# Fitting an antibody to TonB

How does an antibody hold a surface that offers small alanines on a helix, larger hydrophobic side chains and backbone groups along a strand, and charges in the loops around them? Each calls for different chemistry, and the binder must supply it all in one pose. Our target is the energy transducer TonB from a Thermoanaerobaculia bacterium.

Here is its sequence, which may cover a single domain: MARRMKIEGTVELSLLVDETGKVLDVRLDKGVQQNVGINEAATQAARTAKFNPATKDGVRVKMWYRLTIPFRL

And here is our starting antibody Fv: VH: QVQLVQSGAEVKKPGSSVKVSCKASGGTFSFYVISWVRQAPGQGLEWMGGIILISGYTNYAQKFQGRVTITADESTSTAYMELSSLRSEDTAVYYCARSPLINPLRSALDVWGQGTMVTVSS VL: QSVLTQPPSVSGAPGQRVTISCTGGNSNIGAGNSIHWYQQLPGAAPKLLIYGEDERPSGVPDRFSGSQSGTSASLAITGLQADDEADYYCQSSDSSGLFFFFGGGTQLTVL

A model of the two together, with the target as the first chain:
């Protein structure tokens, strides 16, 4: 029963986002053990997503970001 | 350019429920949180809860736990907030607003809906 | 978790500088969680004014600035204009980034 066996997990990804907001690389830093498909789906979604690029002194730069996705399994 | 467009104003009787919609357009839906924030007349902003769109994970402020349900439909890019057992003090403007999921401790509610007035009267 | 405290009102004359404080606790501001600021003009939805402690979104003039130190944050408005008359809210999250909370709001009057 989901309430009694409240199953929650966290997928943590590191994303390398370039100056245009394109994702160049995704690393799975932490996945959920009970459903490997969630880890793969989150990783693939992140690879195809676009994010606001980081800036330094007003100039867009390439940067690693952390993305933390909680799930209820 | 992302916009959040909410459903129209509602007049409700005490004890009933209201469901407000929030449709996102002009951007990616998946890697955002949609929050619901209300404001009673002459009062401040009150965060009610939110939903992480890619996972469906919801969080609710303790005050609203048990009365509020937040959902989303990715196929229509629409989030919903349902508040049950309405009382007169639930009379407020209800806003949806989004925040990026990435870097959550530095993320802000960067786009707001226009607000939905809900009036609860006998 | 601590409630964010703002003064209920502040006032200033055109051209002057005003500051609006936001005081939290060790579990939010004191832990390094960013404070965000919103402007709400009469009859309007709130609008993001300052995020990530001190960043301005595109379109926000540089006479609005934010700062954060210890358990407090501050919004500064220089060159005060009549159109700045609004309510201002600070906002932060808990340590998880999943729960949000607002300050009580500050009504700015331009005299």
């Amino acid at each position: 029963m989901a309430r009694r066996m409240k199953i929650e997990g966290t997928v943590e990804l590191s994303l390398l986002v370039d100056e245009t907001g394109k994702v160049l690389d995704v690393r799975l830093d932490k996945g959920v053990q009970q459903n490997v498909g969630i880890n793969e789906a989150a990783t693939q979604a992140a690879r195809t997503a676009k994010f606001n690029p980081a800036t330094k002194d007003g100039v867009r730069v390439k940067m690693w970001y952390r993305l933390t996705i909680p799930f209820r399994l | 350019q992302v916009q959040l467009v909410q459903s129209g104003a509602e007049v409700k009787k005490p004890g009933s429920s209201v469901k407000v919609s929030c449709k996102a357009s002009g951007g990616t839906f998946s890697f955002y949180v949609i929050s619901w924030v209300r404001q009673a007349p002459g009062q401040g902003l009150e965060w009610m809860g939110g939903i992480i769109l890619i996972s469906g994970y919801t969080n609710y402020a303790q005050k609203f736990q048990g009365r509020v349900t937040i959902t989303a439909d990715e196929s229509t890019s629409t989030a919903y907030m349902e508040l049950s057992s309405l009382r007169s003090e639930d009379t407020a403007v209800y806003y949806c607003a989004r925040s990026p999921l990435i870097n959550p401790l530095r993320s802000a509610l960067d786009v707001w809906g226009q607000g939905t007035m809900v009036t609860v009267s006998s | 978790q601590s409630v964010l405290t703002q003064p209920p009102s502040v006032s200033g004359a055109p051209g002057q500088r005003v500051t609006i404080s936001c005081t939290g606790g060790n579990s939010n501001i004191g832990a390094g969680n960013s404070i965000h600021w919103y402007q709400q003009l009469p009859g309007a939805a709130p609008k993001l004014l300052i995020y990530g402690e001190d960043e301005r979104p595109s379109g926000v003039p540089d006479r609005f600035s934010g700062s954060q130190s210890g358990t407090s944050a501050s919004l500064a408005i220089t060159g005060l204009q009549a159109d700045d008359e609004a309510d201002y809210y600070c906002q932060s999250s808990d340590s998880s980034g999943l729960f949000f909370f607002f300050g009580g709001g500050t009504q700015l009057t331009v005299l």

Every structure you will hear about is predicted, and every change in binding is a model's judgment of those structures, with nothing measured. Binder residues carry HC or LC for heavy or light chain, and unlabelled residues belong to TonB. Numbering runs sequentially along each chain. Each mutant is built on, and compared with, the best design so far, which I call the incumbent.

## The heavy-chain loops on helix and strand

We begin with HC Tyr57His/Leu101Ile. The tyrosine hydrogen-bonds to Glu8 and lies against Pro70, Phe71 and Arg72, while the leucine touches Leu67. This mutant ranks far worse. The model cannot place it reliably, so we have no new contacts to interpret.

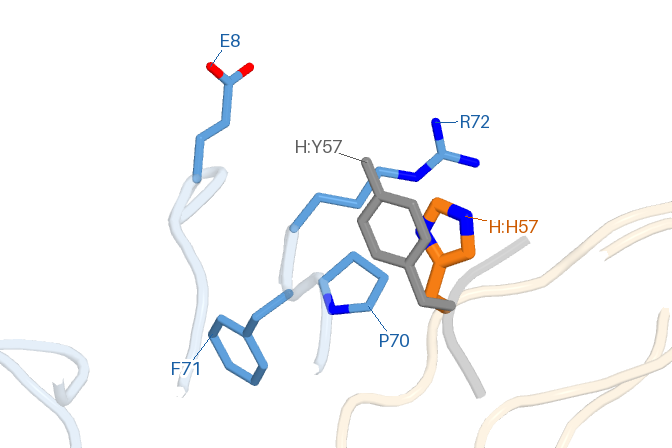
HC Tyr57His beside Glu8, Pro70, Phe71 and Arg72, with the old side chain gray, the new one orange and the target blue. In every panel, a dashed line is a polar contact in that particular model; some don't hold up in repeat predictions, and the text doesn't count them.

Next comes HC Phe31Tyr/LC Leu98Thr. The phenylalanine sits among Ala45, Ala46, Ala49, Phe51 and Leu67, and the leucine rests on Pro70. Computed binding goes down sharply, and the pose is uncertain. Both substitutions bring a hydroxyl to a nonpolar surface, which may be costly.

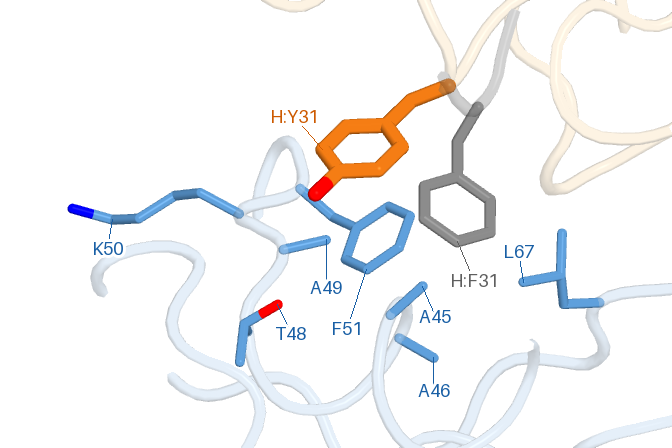
HC Phe31Tyr, overlaid on the earlier pose, near Ala45, Ala49, Phe51 and Leu67.

HC Tyr57Arg/LC Leu98Met replaces residues that both touch Pro70. It is expected to reduce affinity greatly. No dependable pose emerges, though losing an aromatic ring against proline is a plausible cause.

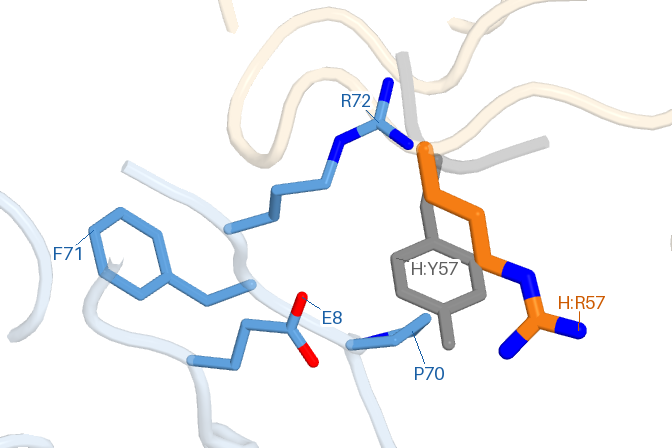
HC Tyr57Arg with Glu8, Pro70, Phe71 and Arg72.

Now take HC Phe31Ile/Pro104Asn, which changes that phenylalanine by the helix and a CDR-H3 proline with no lasting contact. Computed binding goes up substantially, and this becomes the incumbent. HC Ile31 meets Ala42, Ala45, Ala46, Leu67 and Ile69, while HC Asn104 grazes Tyr65. HC Thr28 also gains Ala45 and hydrogen bonds to Thr48. The smaller isoleucine may seat CDR-H1 better, though removing the proline could matter too.

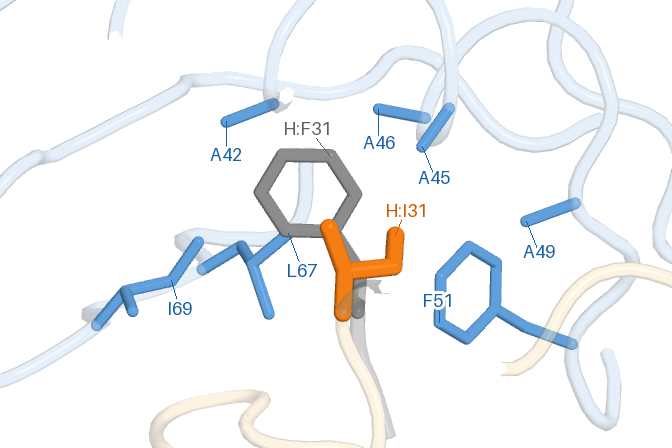
HC Phe31Ile among Ala42, Ala45, Ala46, Leu67 and Ile69, with the old binder overlaid on the new pose.

## The helix face and the N-terminal loop

In HC Thr28Glu/LC Phe99Leu, the threonine starts against Ala45, Thr48 and Ala49, and the phenylalanine has no regular partner. The ranking is essentially unchanged, so the incumbent stays. Glutamate keeps the alanine contacts and a hydrogen bond to Thr48, apparently an even trade, and LC Leu99 remains unengaged.

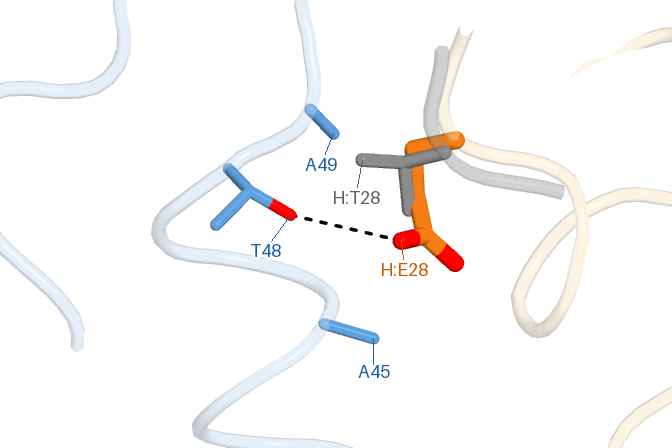
HC Thr28Glu against Ala45, Thr48 and Ala49.

Consider HC Ile31Arg/Tyr57Gln/Asn103Gln with LC Pro57Leu. The isoleucine spans helix and strand, the tyrosine covers Pro70, the asparagine pairs backbones with Arg66, and the proline brushes Arg60. Computed binding falls steeply, with no trustworthy pose. Burying arginine among hydrophobic residues is my suspect, but the other substitutions could contribute.

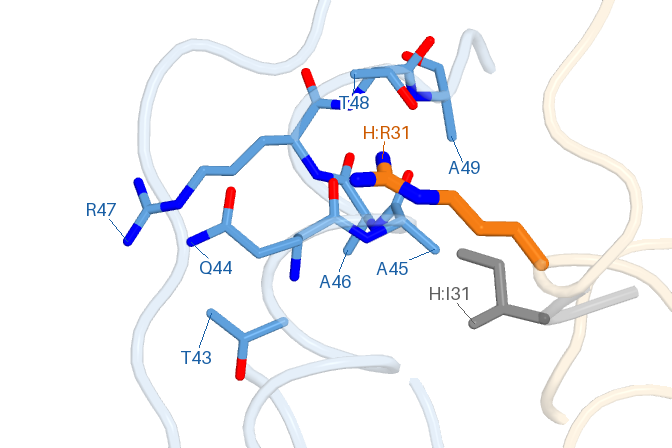
HC Ile31Arg, overlaid on the earlier pose, beside Thr43 through Ala49.

HC Ser30Gly/Ile52Val trims a serine that skims Ala45 and an isoleucine that touches Pro70. It ranks worse. Valine still reaches Pro70, but glycine makes no stable contact, HC Thr28 loses a hydrogen bond to Thr48, and HC Ile31 trades Ala42 for Ala49 and Phe51. CDR-H1 seems to settle less favorably.

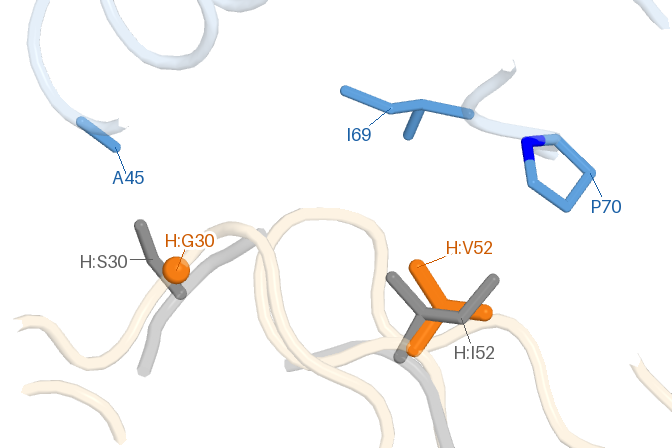
HC Ser30Gly/Ile52Val with Ala45, Ile69 and Pro70.

With HC Leu53Pro/LC Ser96Asp, neither original residue holds the target. Computed binding stays about level, and we keep the incumbent. The aspartate just reaches Arg4, and HC Tyr57 leaves Arg72 and gains Met5 and Ile7. Those gains may be offset as HC Tyr32 loses Ala49 and HC Asn103 loses its backbone pairing with Arg66.

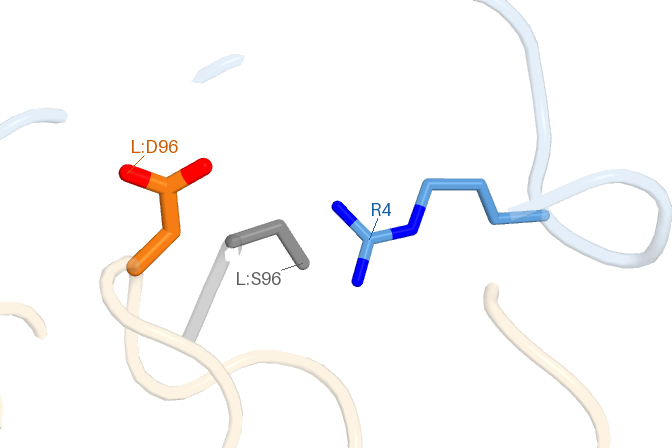
LC Ser96Asp near Arg4, with the old binder overlaid on the new pose.

What about HC Ile31Leu/Tyr32Phe/Ile54Met/Asn104Thr? Both isoleucines touch the helix and Ile69, the tyrosine hydrogen-bonds to the Lys50 backbone, and the asparagine lightly meets Tyr65. The mutant ranks far worse and cannot be placed with confidence. Each substitution looks conservative, so exact shape, or that tyrosine hydroxyl, probably matters.

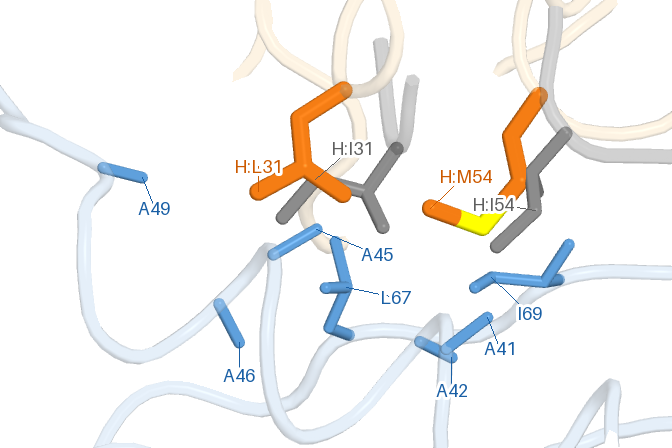
HC Ile31Leu/Ile54Met near Ala41, Ala42, Ala45, Leu67 and Ile69.

Now HC Thr28Glu/Leu53Pro joins LC Ser96Asp/Phe99Leu. We have met all four substitutions, and of the old residues only the threonine has steady partners, around Thr48. The combination is expected to enhance affinity, and all four carry forward. LC Asp96 forms a salt bridge with Arg4, and LC Leu99 lies along Ala2, Arg3 and Arg4. HC Glu28 holds Thr48 and HC Tyr57 again picks up Met5 and Ile7, although HC Ile31 releases Ala42 and LC Glu55 releases Thr55. Each pair was neutral alone, so they may cooperate in securing the N-terminal loop.

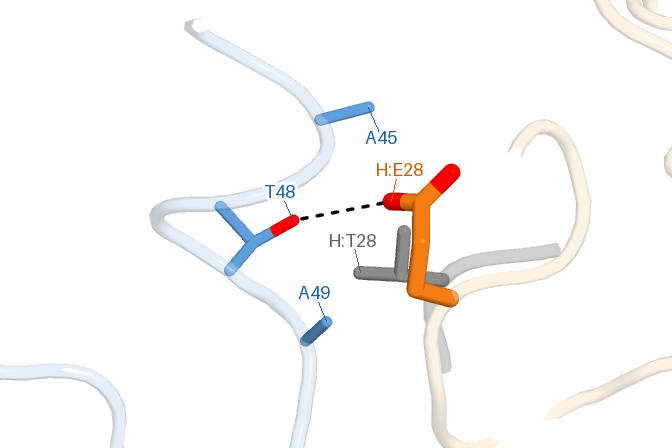
HC Thr28Glu in the combined mutant, with Ala45, Thr48 and Ala49.

## CDR-H3 and the strand

HC Glu28Ile/Leu101Met alters the Thr48 partner and a leucine that touches Leu67 and Ile69 while pairing backbones with Thr68. Computed binding goes down. Methionine keeps the pairing but loses the packing, and isoleucine touches Thr48 and Ala49 without a hydrogen bond. Either loss could be responsible.

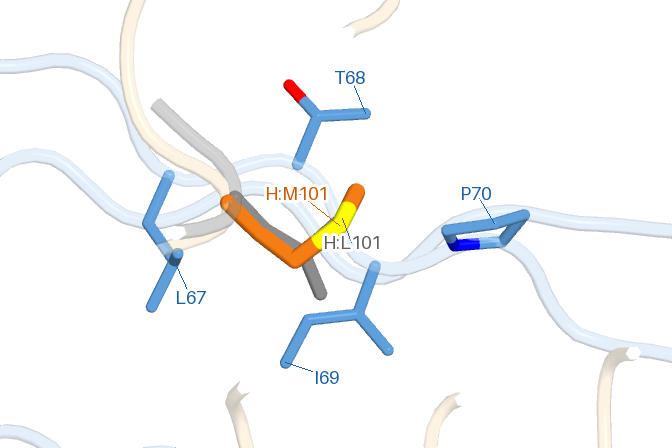
HC Leu101Met along Leu67, Thr68, Ile69 and Pro70.

HC Leu101Phe/LC Ser58His changes the same leucine, plus a serine at the fringe of Arg60. Here the ranking is far worse. Histidine stays peripheral, while phenylalanine moves onto Thr68 and Pro70 without the backbone bond, and LC Leu98 loses Pro70. The ring may be crowding its neighbors.

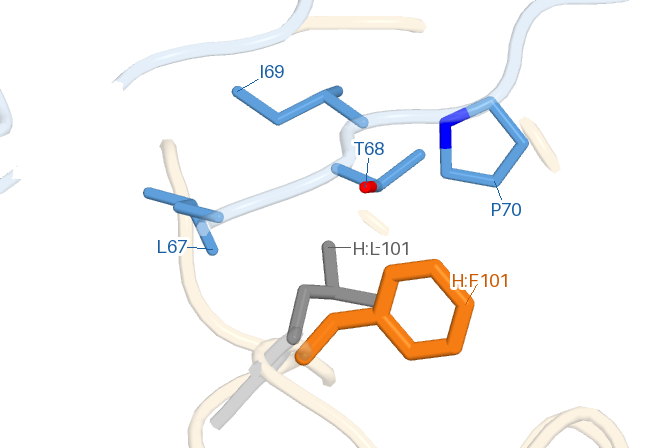
HC Leu101Phe beside Leu67, Thr68, Ile69 and Pro70.

In HC Ile52Tyr/Ile102Phe, the first isoleucine rests on Pro70 and the second among Phe51, Tyr65 and Leu67. This pair is expected to reduce affinity severely. Lacking a reliable pose, I can only suggest that one or both rings are too bulky.

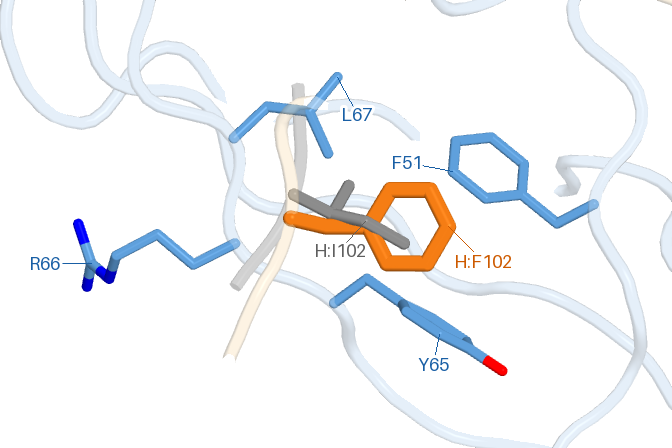
HC Ile102Phe with Phe51, Tyr65, Arg66 and Leu67.

HC Ile102Ser/Arg106Asp replaces that second isoleucine and an arginine that touches Ala54 and hydrogen-bonds to Tyr65. Computed binding drops a long way. Serine bonds to the Arg66 backbone, aspartate finds no partner, and neighboring loop contacts rearrange. The new contacts apparently cannot repay the loss of the original side chains.

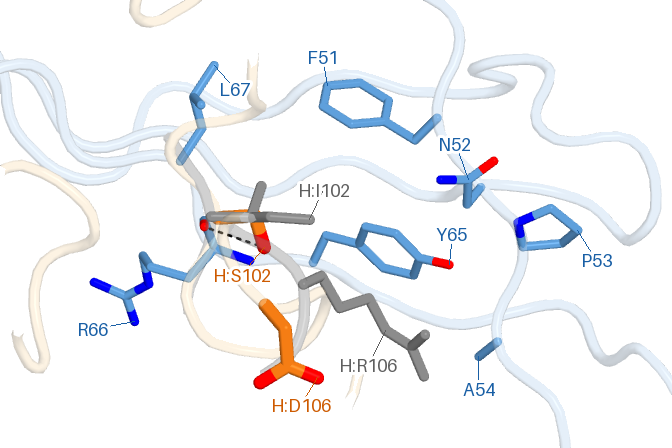
HC Ile102Ser/Arg106Asp near Phe51, Ala54, Tyr65, Arg66 and Leu67.

Then we have HC Ile54Val/Leu101Ile. The isoleucine reaches Ile38, Ala41, Ala42 and Ile69, and the leucine covers Leu67 and Ile69. The result ranks worse. Valine loses Ile38 and Ala42, and HC Ile101 retains only the backbone bond, suggesting that reach matters at one or both positions.

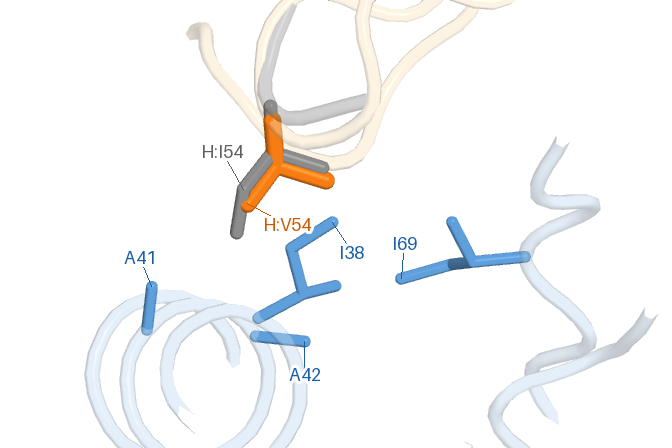
HC Ile54Val against Ile38, Ala41, Ala42 and Ile69.

HC Leu105Gly/Ser107Gly removes two CDR-H3 side chains that have no persistent target contact. Computed binding goes up, giving us a new incumbent. The glycines stay clear of TonB, but HC Asn104 now lies against Tyr65 and hydrogen-bonds to the Asn52 backbone. Meanwhile HC Leu101 loses its Thr68 bond and LC Leu99 loses Ala2. Glycine's backbone freedom may let the loop fit better.

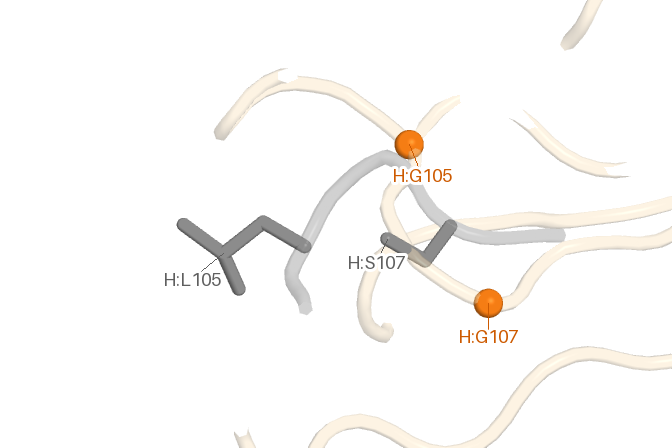
HC Leu105Gly/Ser107Gly, with the old binder overlaid on the new pose and no target residue close enough to draw.

## Around Thr48 and the strand's aromatic residues

HC Glu28Ser/Ile102Met changes the glutamate on Ala45, Thr48 and Ala49, and the isoleucine on Phe51, Tyr65, Arg66 and Leu67. It is expected to reduce affinity. Serine keeps only Ala49, methionine keeps only the aromatics, and HC Ile54 loses Ile69, so looser packing is the likely cause.

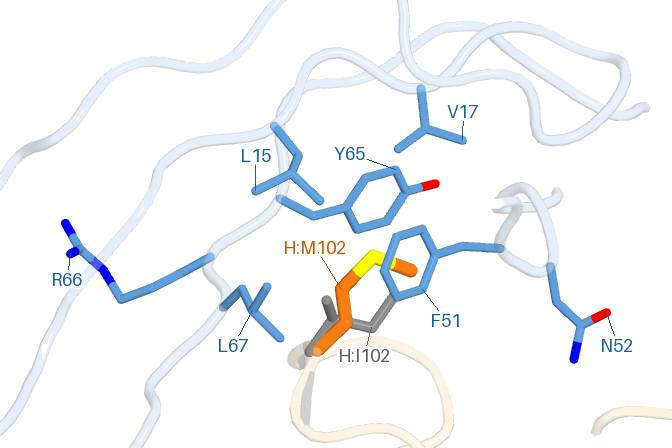
HC Ile102Met near Phe51, Tyr65, Arg66 and Leu67.

HC Glu28Lys/Ser55Asn reverses that glutamate's charge and replaces a serine that bonds to the Pro70 backbone and touches Phe71. It ranks worse. Asparagine preserves those contacts, lysine still bonds to Thr48, and HC Leu101 even regains its Thr68 bond. Lysine does miss Ala45, and HC Ile54 loses Ile69, but the contacts offer only a partial explanation.

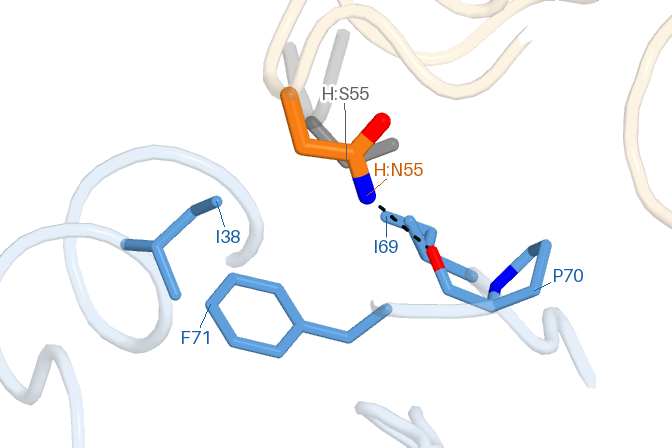
HC Ser55Asn with Ile38, Ile69, Pro70 and Phe71.

## The whole interface

Our best design carries HC Thr28Glu/Phe31Ile/Leu53Pro/Pro104Asn/Leu105Gly/Ser107Gly and LC Ser96Asp/Phe99Leu. It ranks far better than the start, and its interface is predicted with confidence.

Here is its sequence: VH: QVQLVQSGAEVKKPGSSVKVSCKASGGEFSIYVISWVRQAPGQGLEWMGGIIPISGYTNYAQKFQGRVTITADESTSTAYMELSSLRSEDTAVYYCARSPLINNGRGALDVWGQGTMVTVSS VL: QSVLTQPPSVSGAPGQRVTISCTGGNSNIGAGNSIHWYQQLPGAAPKLLIYGEDERPSGVPDRFSGSQSGTSASLAITGLQADDEADYYCQSSDSDGLLFFFGGGTQLTVL

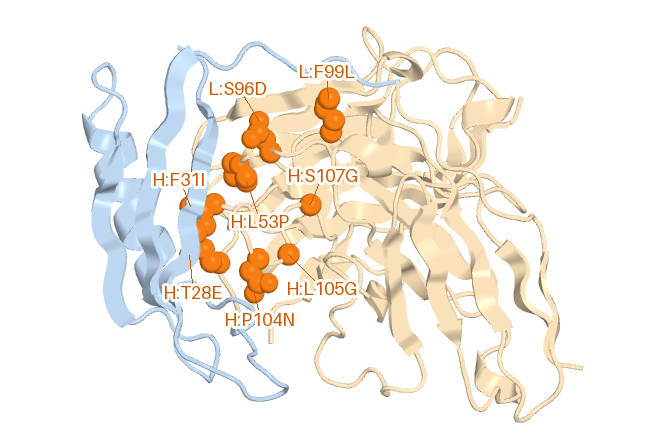
The final complex, with TonB pale blue, the binder pale orange and the side chains that differ from the start as orange spheres.

So what does TonB want? Substitutions always came in groups, so advice on any single position is an inference. The predictions favor an aliphatic center: isoleucines at HC 31 and HC 54 between the helix and Ile69, isoleucine at HC 102 against Phe51, Tyr65 and Leu67, and leucine retained at HC 101. Around Pro70 they favor HC Ile52, HC Tyr57 and LC Leu98.

At the edges, they favor hydrogen bonds from HC Glu28 to Thr48, and from HC Tyr32, HC Ser55, HC Asn103 and HC Asn104 to the target's backbone. LC Asp94 and LC Asp96 answer the charge of Arg4, although the latter brings a predicted gain only in the mutant that also has HC Glu28, HC Pro53 and LC Leu99. Glycines at HC 105 and HC 107 appear to help indirectly.

The predictions argue against putting rings, charges or polar groups into the aliphatic center, shortening its side chains, or replacing HC Tyr57. Even swaps among isoleucine, leucine and methionine there appear only in mutants that rank worse, so the modelled site seems to ask for a particular shape as well as a hydrophobic surface.